Side-chain changes in a nanobody against NAD(P)H-quinone oxidoreductase subunit O

The target was NAD(P)H-quinone oxidoreductase subunit O from Prochlorococcus marinus.

Target sequence: MTDSIPKKPFKKGSLVFVDRENYIKSIEALASDDDLPNYVFEGPGEILSVKDEYAQVRWRRPVPDVWLKLDQLKEYTQ

Starting nanobody binder, numbered sequentially along the chain: EVQLLESGGGEVQPGGSLRLSCAASGFTFSNYFMSWYRQAPGKQREWVSTIISPGSANYAESVKGRFTISRDNAKNTLYLQMSSLRAEDTAVYYCAKSKRGAFVAIDDEDSYAYWGQGTLVTVKP

Co-folded model of the target and the binder:
Amino acid sequence: MTDSIPKKPFKKGSLVFVDRENYIKSIEALASDDDLPNYVFEGPGEILSVKDEYAQVRWRRPVPDVWLKLDQLKEYTQ
Amino acid sequence: EVQLLESGGGEVQPGGSLRLSCAASGFTFSNYFMSWYRQAPGKQREWVSTIISPGSANYAESVKGRFTISRDNAKNTLYLQMSSLRAEDTAVYYCAKSKRGAFVAIDDEDSYAYWGQGTLVTVKP
């Protein structure tokens, strides 16, 4: 049913987007020189790799693959 | 003001080892991705390695298994342990701080806004 420690639901192939509310409040947003492009909040992005707290994500646009923190991502359902 | 200062470069024989350091100031070190780049004479600057967190590192294929990137967030210092050095590793090595704390294309120079002065590593032929 539920684990005593939340699972990280994302793995290679998962479709995700950046949760604007979680990102805006995050240390990463406060530490950034500029805002994220709007397409990351719309999704989808595809997870290519997961390491520790981070995932490398590919967006359906001609842009570089990027590393994002897992706790800022939500499952894309469309 | 962001400042990055590399040190630890020098001359070494093939097969030798060196440890580079990058002292960082002017920002919250633990919040950012940190990278090493290098530039050999007459060549373009190339990505060497990025550390995302103390346990999460990525390496260029040419240095995998020989170089180890690490960071000490308490000392605001980035390290590059180089071993099994070869003549082709001769270059000026640069420390770089990402523009963002997230959403970083780690091997893309455009992800980095702040660069150190560099430290020269010479591996004798």

Every structure and effect described here was computed by a predictive model, not measured.

Design 1. The mutation Ala102Ser changed a binder CDR3 residue that rested against target Glu28. Predicted affinity increased over that of the starting nanobody. Serine kept the Glu28 contact and added hydrogen bonds to target Gln72 and the backbone of target Lys69, suggesting that a small hydroxyl could reach polar partners that a methyl group left unused. This became the working design.

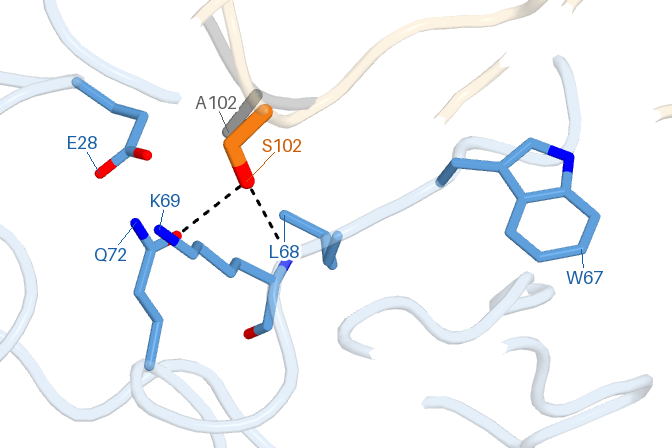
Ala102Ser, with the old side chain gray, the new one orange, and target residues including Glu28, Lys69 and Gln72 blue. Each close-up shows one of several predicted models, with close polar atoms joined by dashes; a bond that most other predictions lack is treated as absent in the text.

Design 2. Arg100Ser/Gly101Asn/Val104Trp altered three CDR3 positions. Arg100 had hydrogen-bonded to target Tyr23 and held target Asp34 by a salt bridge and a hydrogen bond to its backbone. Gly101 had grazed target Glu28 and Tyr54, and Val104 had paired backbones with target Trp67. The modelled interface was likely far worse than the working design's. No reliable binding arrangement emerged, so the loss could not be traced to any one mutation, and all three were dropped.

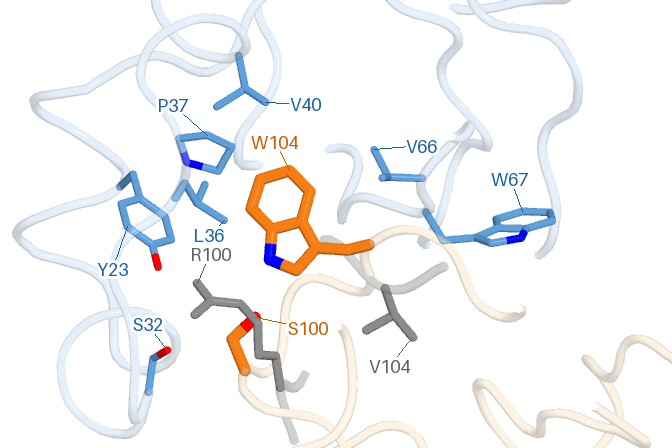
Val104Trp and Arg100Ser, with target residues including Tyr23, Ser32, Val66 and Trp67.

Design 3. Phe103Leu replaced the CDR3 ring that nestled among target Leu36, Pro37, Val40, Val66 and Leu68, at a residue whose backbone bonded to that of target Trp67. In silico, the mutation lowered affinity sharply, and it was not kept. The binder could no longer be placed with confidence. In this sequence, a smaller side chain may have filled the hydrophobic pocket too loosely to anchor the loop.

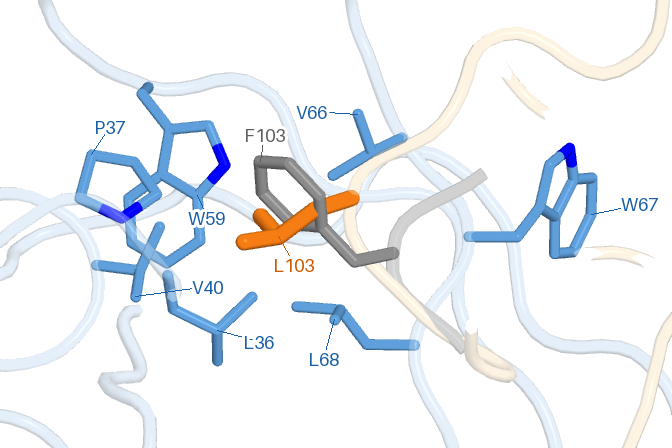
Phe103Leu among target residues including Leu36, Pro37, Val40, Val66 and Leu68.

Design 4. Phe33Gly/Ser102Thr/Ile106Leu spanned CDR1 and CDR3. Phe33 had lain against target Tyr54 and Trp67, Ser102 had bonded to target Lys69 and Gln72, and Ile106 had leaned on target Trp67. The variant was predicted to perform far worse than the working design and was set aside. Leu106 still met target Trp67, but Gly33 had no stable partner, and Thr102 exchanged its hydrogen bonds for contact with target Tyr54. Losing the ring, those bonds or both could explain the decline.

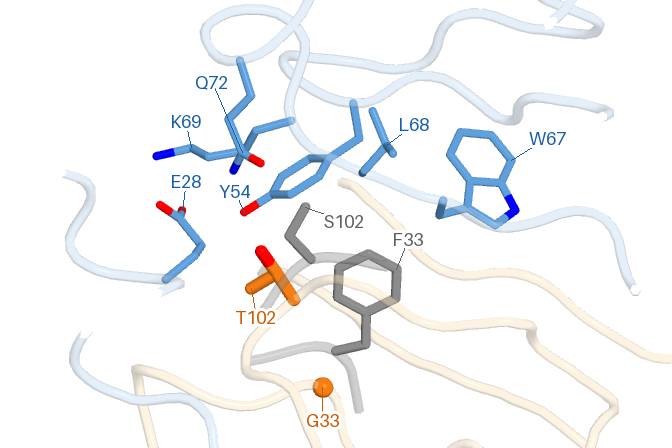
Ser102Thr and Phe33Gly, with target residues including Tyr54, Trp67, Lys69 and Gln72.

Design 5. Ile52Trp enlarged a CDR2 side chain that sat against target Tyr54 and Trp67. If this mutation were made, binding would be expected to suffer badly, so isoleucine stayed. Tryptophan kept both contacts and reached target Lys51, but binder Ser53 lost a hydrogen bond to target Asp52, and binder Arg100 lost its salt bridge. The bulky ring may have shifted the binder in a way that its other residues accommodated poorly.

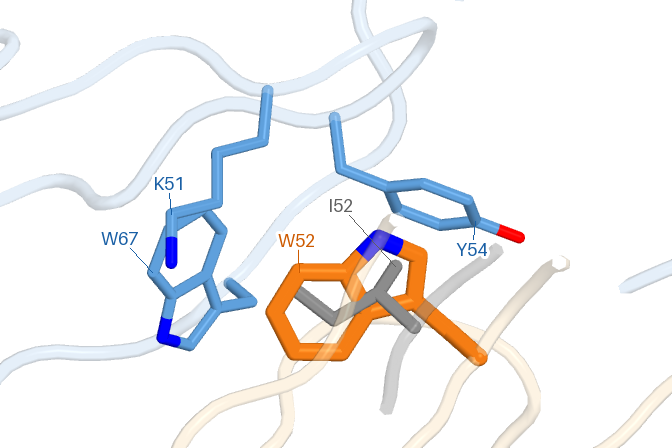
Ile52Trp beside target Lys51, Tyr54 and Trp67.

Design 6. Ile52Trp/Arg100Leu combined the same enlargement with removal of the arginine that bonded to target Tyr23 and Asp34. The pair was predicted to be roughly affinity-neutral and was not adopted. Trp52 again met target Lys51, Tyr54 and Trp67, while Leu100 only skimmed target Tyr23, Glu28, Ser32 and Leu36. Leucine thus offset the penalty of tryptophan alone, perhaps because it suited a shifted fit better than a charged side chain needing well-placed partners.

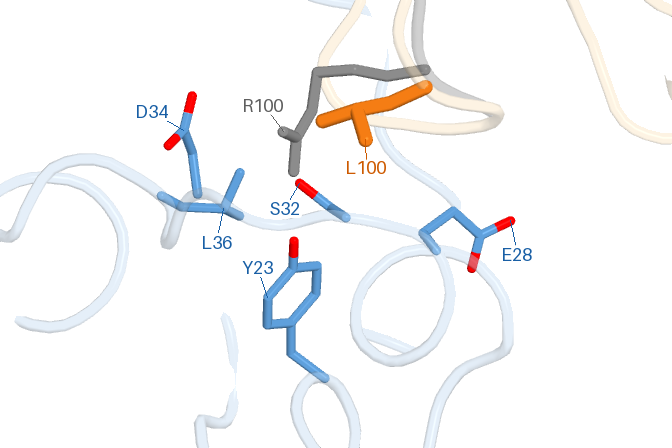
Arg100Leu with target Tyr23, Glu28, Ser32, Asp34 and Leu36.

Design 7. Asn31Arg/Ile52Phe/Pro54Thr changed CDR1 and CDR2. Asn31 had brushed target Ile27, Ile52 had touched target Tyr54 and Trp67, and Pro54 had lacked a consistent contact. Computed affinity was about maintained, and the working design stood. Arg31 lay against target Ile27 and Ala31, Phe52 added target Lys51, and Thr54 hydrogen-bonded to target Glu53. Losses elsewhere, including the bond from binder Arg100 to target Tyr23, may have cancelled these gains.

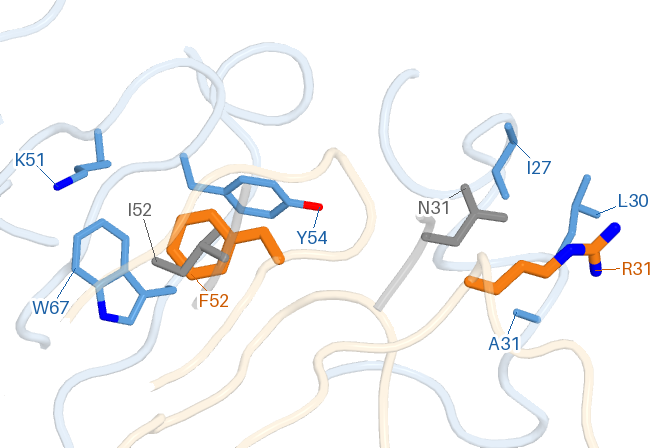
Ile52Phe and Asn31Arg, with target residues including Ile27, Ala31, Tyr54 and Trp67.

Design 8. Ile52Phe/Ala57Thr/Asn58Glu lay wholly in CDR2, where Ile52 had met target Tyr54 and Trp67, Ala57 had bonded through its backbone to target Lys51, and Asn58 had lightly touched target Lys51 and Trp67. The modelled interface was likely about equal to the working design's, and nothing was carried forward. Phe52 and Thr57 preserved the old contacts, while Glu58 formed a salt bridge with target Lys51 and rested on target Trp67. The cost of stripping water from the two charges may have absorbed the benefit of pairing them.

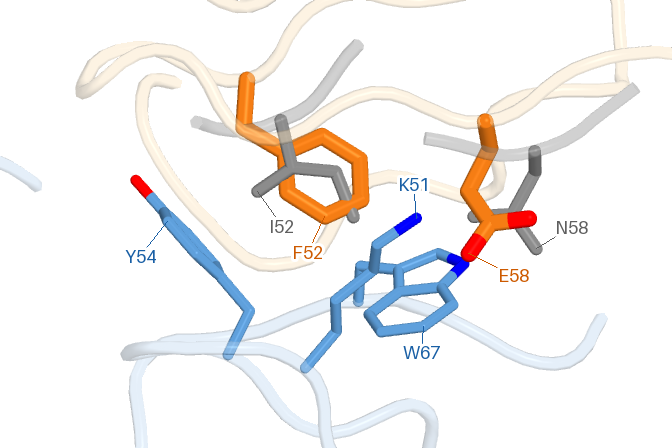
Ile52Phe and Asn58Glu beside target Lys51, Tyr54 and Trp67.

Design 9. Arg100Tyr/Ala105Leu/Asp108Trp put bulky, uncharged side chains into CDR3. Arg100 had engaged target Tyr23 and Asp34, Ala105 had grazed target Pro64, Asp65 and Val66, and Asp108 had just reached target Pro64. In silico, affinity fell steeply, and the set was discarded. With no dependable model of the complex, lost polar bonds and crowding both remained possible causes.

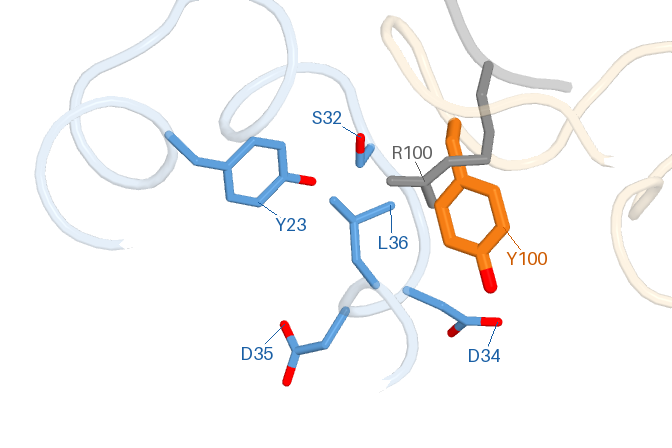
Arg100Tyr with target Tyr23, Ser32, Asp34, Asp35 and Leu36.

Design 10. Phe103Val placed a short, branched side chain where the binder's ring had contacted target Leu36, Pro37, Val40, Val66 and Leu68. In the prediction, this variant performed far worse than the working design, which kept its phenylalanine. The binder found no convincing position on the target. Valine was probably too short to span the pocket, despite being hydrophobic.

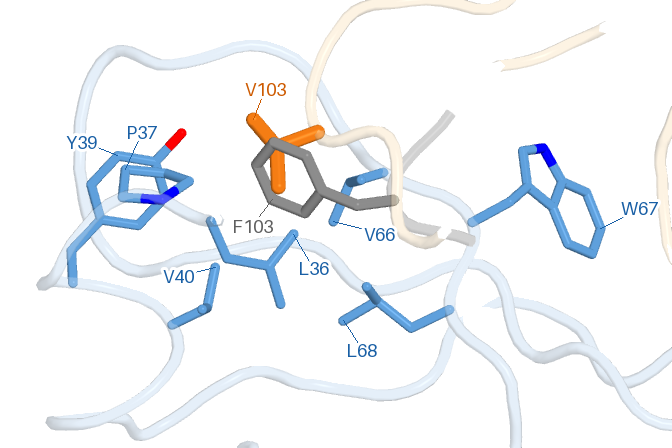
Phe103Val among target residues including Leu36, Pro37, Val40, Val66 and Leu68.

Design 11. Asn31Leu/Ile52Val/Phe103Trp changed one residue per CDR: Asn31 near target Ile27, Ile52 on target Tyr54 and Trp67, and Phe103 in the hydrophobic pocket. Were these mutations made, binding was predicted to be severely compromised, and none was retained. The complex was too uncertain to assign contacts. Tryptophan may have overfilled the pocket, although its effect could not be separated from the other two changes.

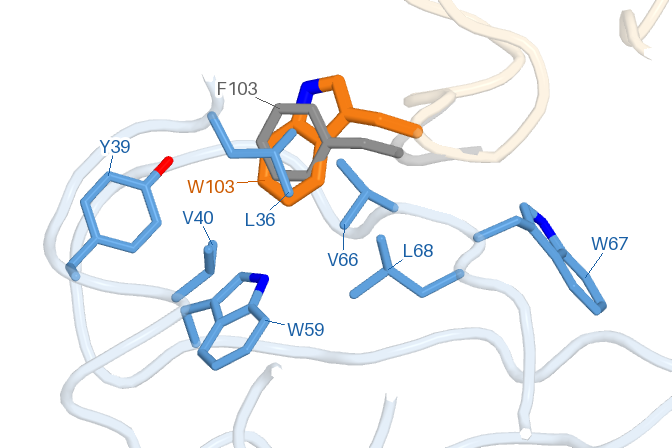
Phe103Trp among target residues including Leu36, Val40, Trp59, Val66 and Leu68.

Design 12. Phe33Met/Asn58Met replaced the binder ring lying on target Tyr54 and Trp67 and the asparagine that skimmed target Lys51 and Trp67. The prediction classed the pair as strongly affinity-reducing, and it was dropped. Both methionines packed against their predecessors' neighbours. However, binder Ala57 lost its backbone bond to target Lys51, and binder Arg100 left target Asp34 for Ser32 and Asp35. A flexible chain at position 33 may have seated the binder less well than a flat ring, but neither mutation was tested alone.

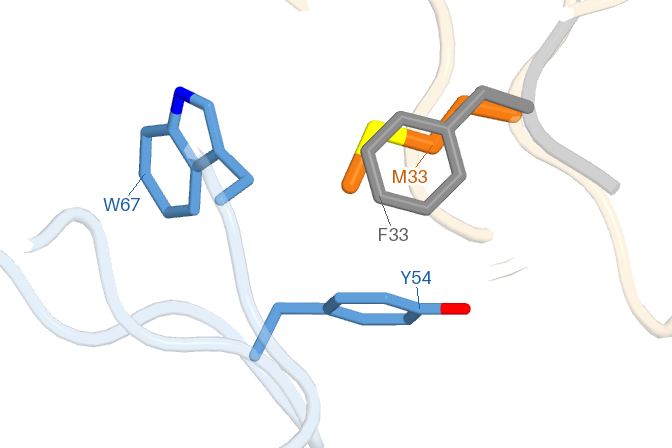
Phe33Met beside target Tyr54 and Trp67.

Design 13. Ile52Leu moved the branch point of the CDR2 side chain that touched target Tyr54 and Trp67. Predicted affinity increased slightly. Leucine kept both contacts, and binder Ala105 settled against target Pro64, though binder Ser53 lost its bond to target Asp52 and binder Arg100 its salt bridge. The contacts did not clearly explain the gain, which may have come from a subtly better shape match. Leu52 joined Ser102 in the working design.

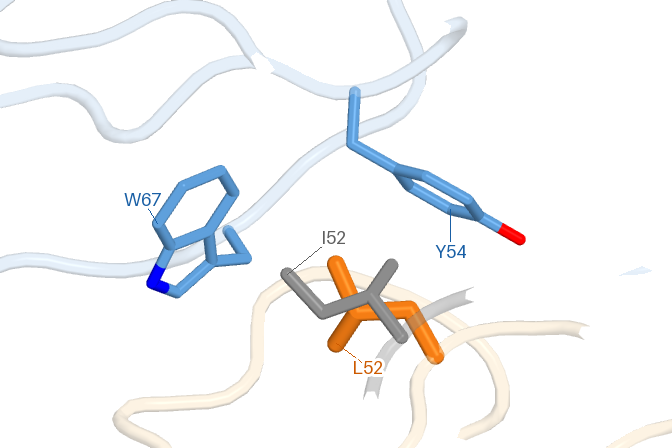
Ile52Leu beside target Tyr54 and Trp67.

Design 14. Asn31Phe introduced a ring at a CDR1 position that had made only glancing contact with target Ile27. The computed interface was likely about as good as the working design's, and asparagine stayed. Phe31 packed against target Ile27 and Ala31, and binder Arg100 regained its salt bridge. Meanwhile binder Phe33 lost target Trp67 and binder Ser102 lost target Gln72, so gains and losses seemed to balance.

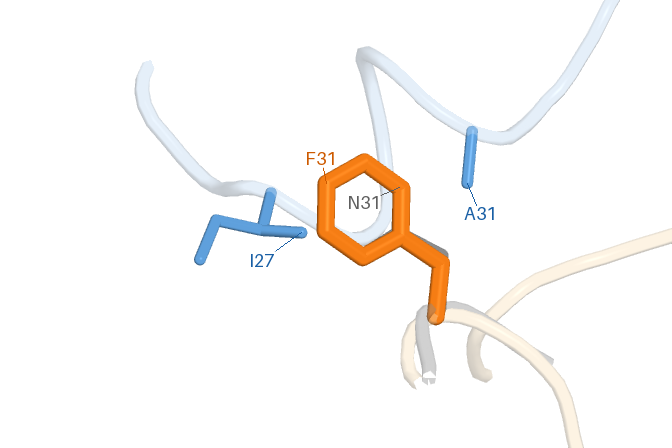
Asn31Phe beside target Ile27 and Ala31.

Design 15. Phe103Leu, now in a binder carrying Leu52, again removed the ring from among target Leu36, Pro37, Val40, Val66 and Leu68. In silico, affinity was essentially unaltered, and the mutation was not adopted. Leucine reached all of those residues except Pro37 and kept the backbone bond to target Trp67. Only position 52 distinguished this sequence from design 3, which suggested that the fit of CDR2 influenced how much change CDR3 could tolerate.

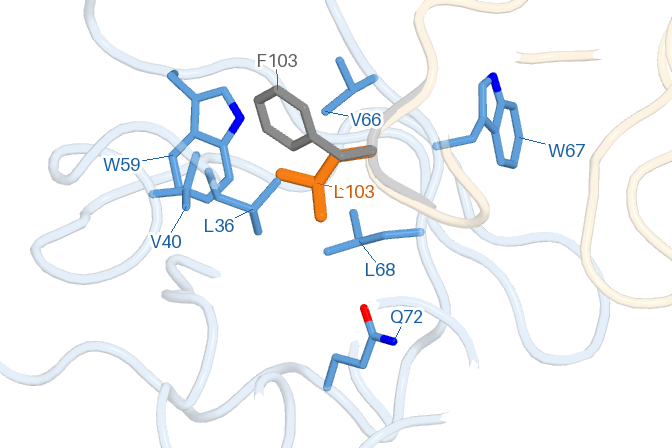
Phe103Leu among target residues including Leu36, Val40, Val66, Trp67 and Leu68.

Design 16. Ser53Thr/Pro54Thr changed two CDR2 neighbours. Ser53 had only brushed target Tyr54, and Pro54 had made no lasting contact. The variant was predicted to perform better than the working design. Thr53 both packed against and hydrogen-bonded to target Tyr54, and Thr54 did the same with target Asp52. Threonine's hydroxyl and methyl groups plausibly suited this partly polar surface, and no contacts were lost elsewhere. Both mutations were carried forward, their separate contributions unknown.

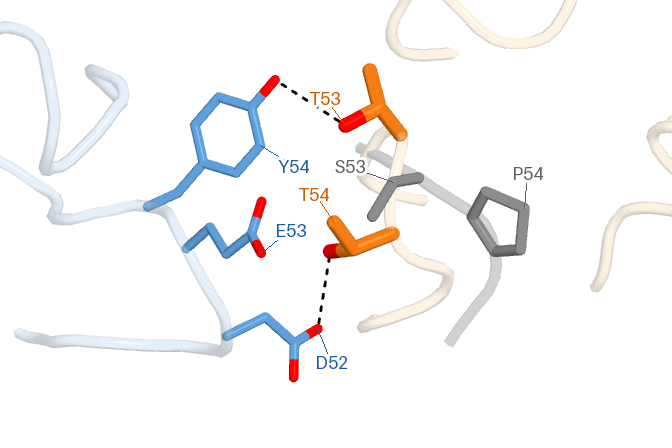
Pro54Thr and Ser53Thr beside target Asp52, Glu53 and Tyr54.

Design 17. Asn58Glu added a negative charge where the binder had lightly touched target Lys51 and Trp67. If it were made, binding would be expected to stay much the same, so the working design did not change. As in design 8, glutamate formed a salt bridge with target Lys51 and leaned on target Trp67. Binder Arg100 also paired with target Asp33. These ion pairs may have offered little more than the surrounding water already did.

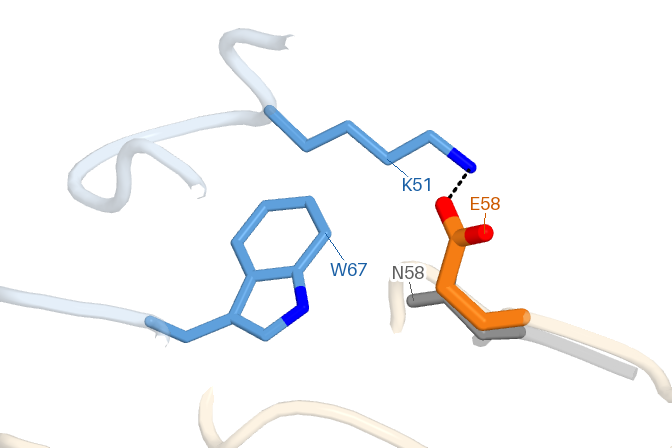
Asn58Glu beside target Lys51 and Trp67.

Design 18. Arg100Val replaced a CDR3 residue that by then hydrogen-bonded to the target at Tyr23, Ser32 and the Asp34 backbone, and lay against target Asp34 and Leu36. It was predicted to be strongly affinity-reducing and was rejected. No trustworthy binding arrangement remained. Lost polar bonds may have contributed, but leucine had been tolerated here alongside binder Trp52, so valine's branching close to the backbone may also have disturbed the loop.

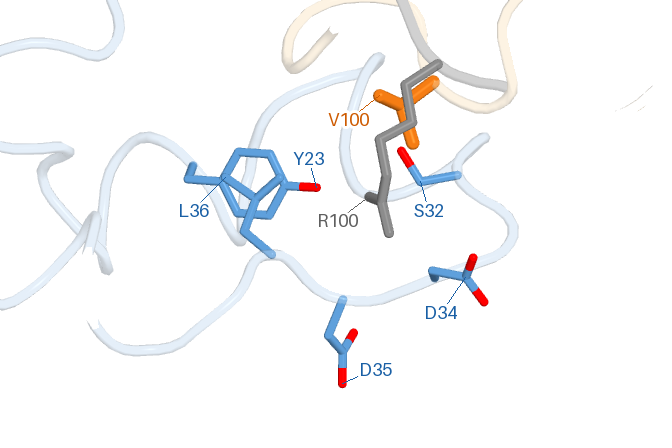
Arg100Val with target Tyr23, Ser32, Asp34, Asp35 and Leu36.

Design 19. Asn31Val/Arg100Asn/Gly101Lys altered CDR1 and moved a positive charge one step along CDR3. Asn31 had grazed target Ile27, Arg100 had bonded to target Tyr23, Ser32 and Asp34, and the Gly101 backbone had bonded to target Tyr54. Predicted affinity increased slightly, and all three were kept. Val31 scarcely met target Tyr54, while Asn100 hydrogen-bonded to both the side chain and backbone of target Asp34. Lys101 retained the bond to target Tyr54 and added a salt bridge and a backbone bond to target Asp33. The CDR3 pair plausibly matched this acidic loop well, though no mutation was isolated.

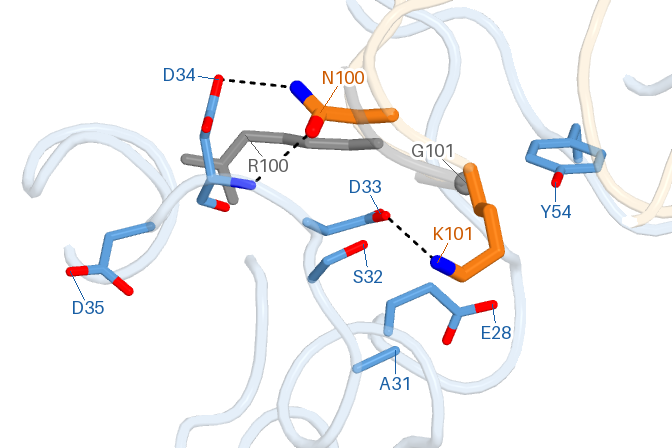
Arg100Asn and Gly101Lys, with target residues including Ser32, Asp33, Asp34 and Tyr54.

Design 19 was the best overall, carrying Asn31Val/Ile52Leu/Ser53Thr/Pro54Thr/Arg100Asn/Gly101Lys/Ala102Ser. It was predicted to bind far better than the starting nanobody, and its interface was modelled with confidence.

Final sequence: EVQLLESGGGEVQPGGSLRLSCAASGFTFSVYFMSWYRQAPGKQREWVSTILTTGSANYAESVKGRFTISRDNAKNTLYLQMSSLRAEDTAVYYCAKSKNKSFVAIDDEDSYAYWGQGTLVTVKP

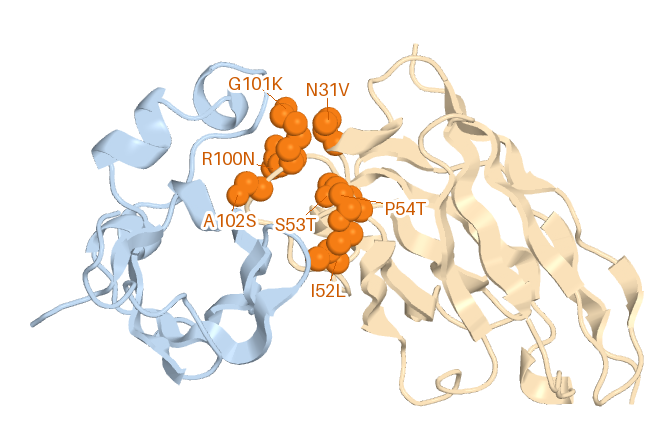
The whole final complex, with the target pale blue, the binder pale orange and the side chains that differ from the start as orange spheres.

The predictions favored a binder with two hydrophobic anchors. One was Phe103, in the pocket formed by target Leu36, Pro37, Val40, Val66 and Leu68, supported by backbone bonds from binder residues 103 and 104 to target Trp67. Leucine served at 103 only alongside binder Leu52, while valine, and a combination containing tryptophan, fared much worse. The other anchor covered target Tyr54 and Trp67, using binder Phe33 and Leu52 with help from Ile106. Both designs that replaced Phe33 declined sharply, although each carried other mutations, and tryptophan at 52 was tolerated only together with Leu100.

Around these anchors, the predictions favored compact hydrogen-bonding side chains: serine at binder position 102 for target Lys69 and Gln72, and threonines at 53 and 54 facing target Tyr54 and Asp52. The target's acidic Asp33 and Asp34 were served by binder Arg100 or, in the final combination, by Asn100 with Lys101, whereas valine at 100 was a choice to avoid. Extra packing at binder position 31 and a salt bridge from position 58 brought no evident gain in predicted affinity. What the predictions favored most was keeping both anchors filled while adding hydrogen bonds beside them.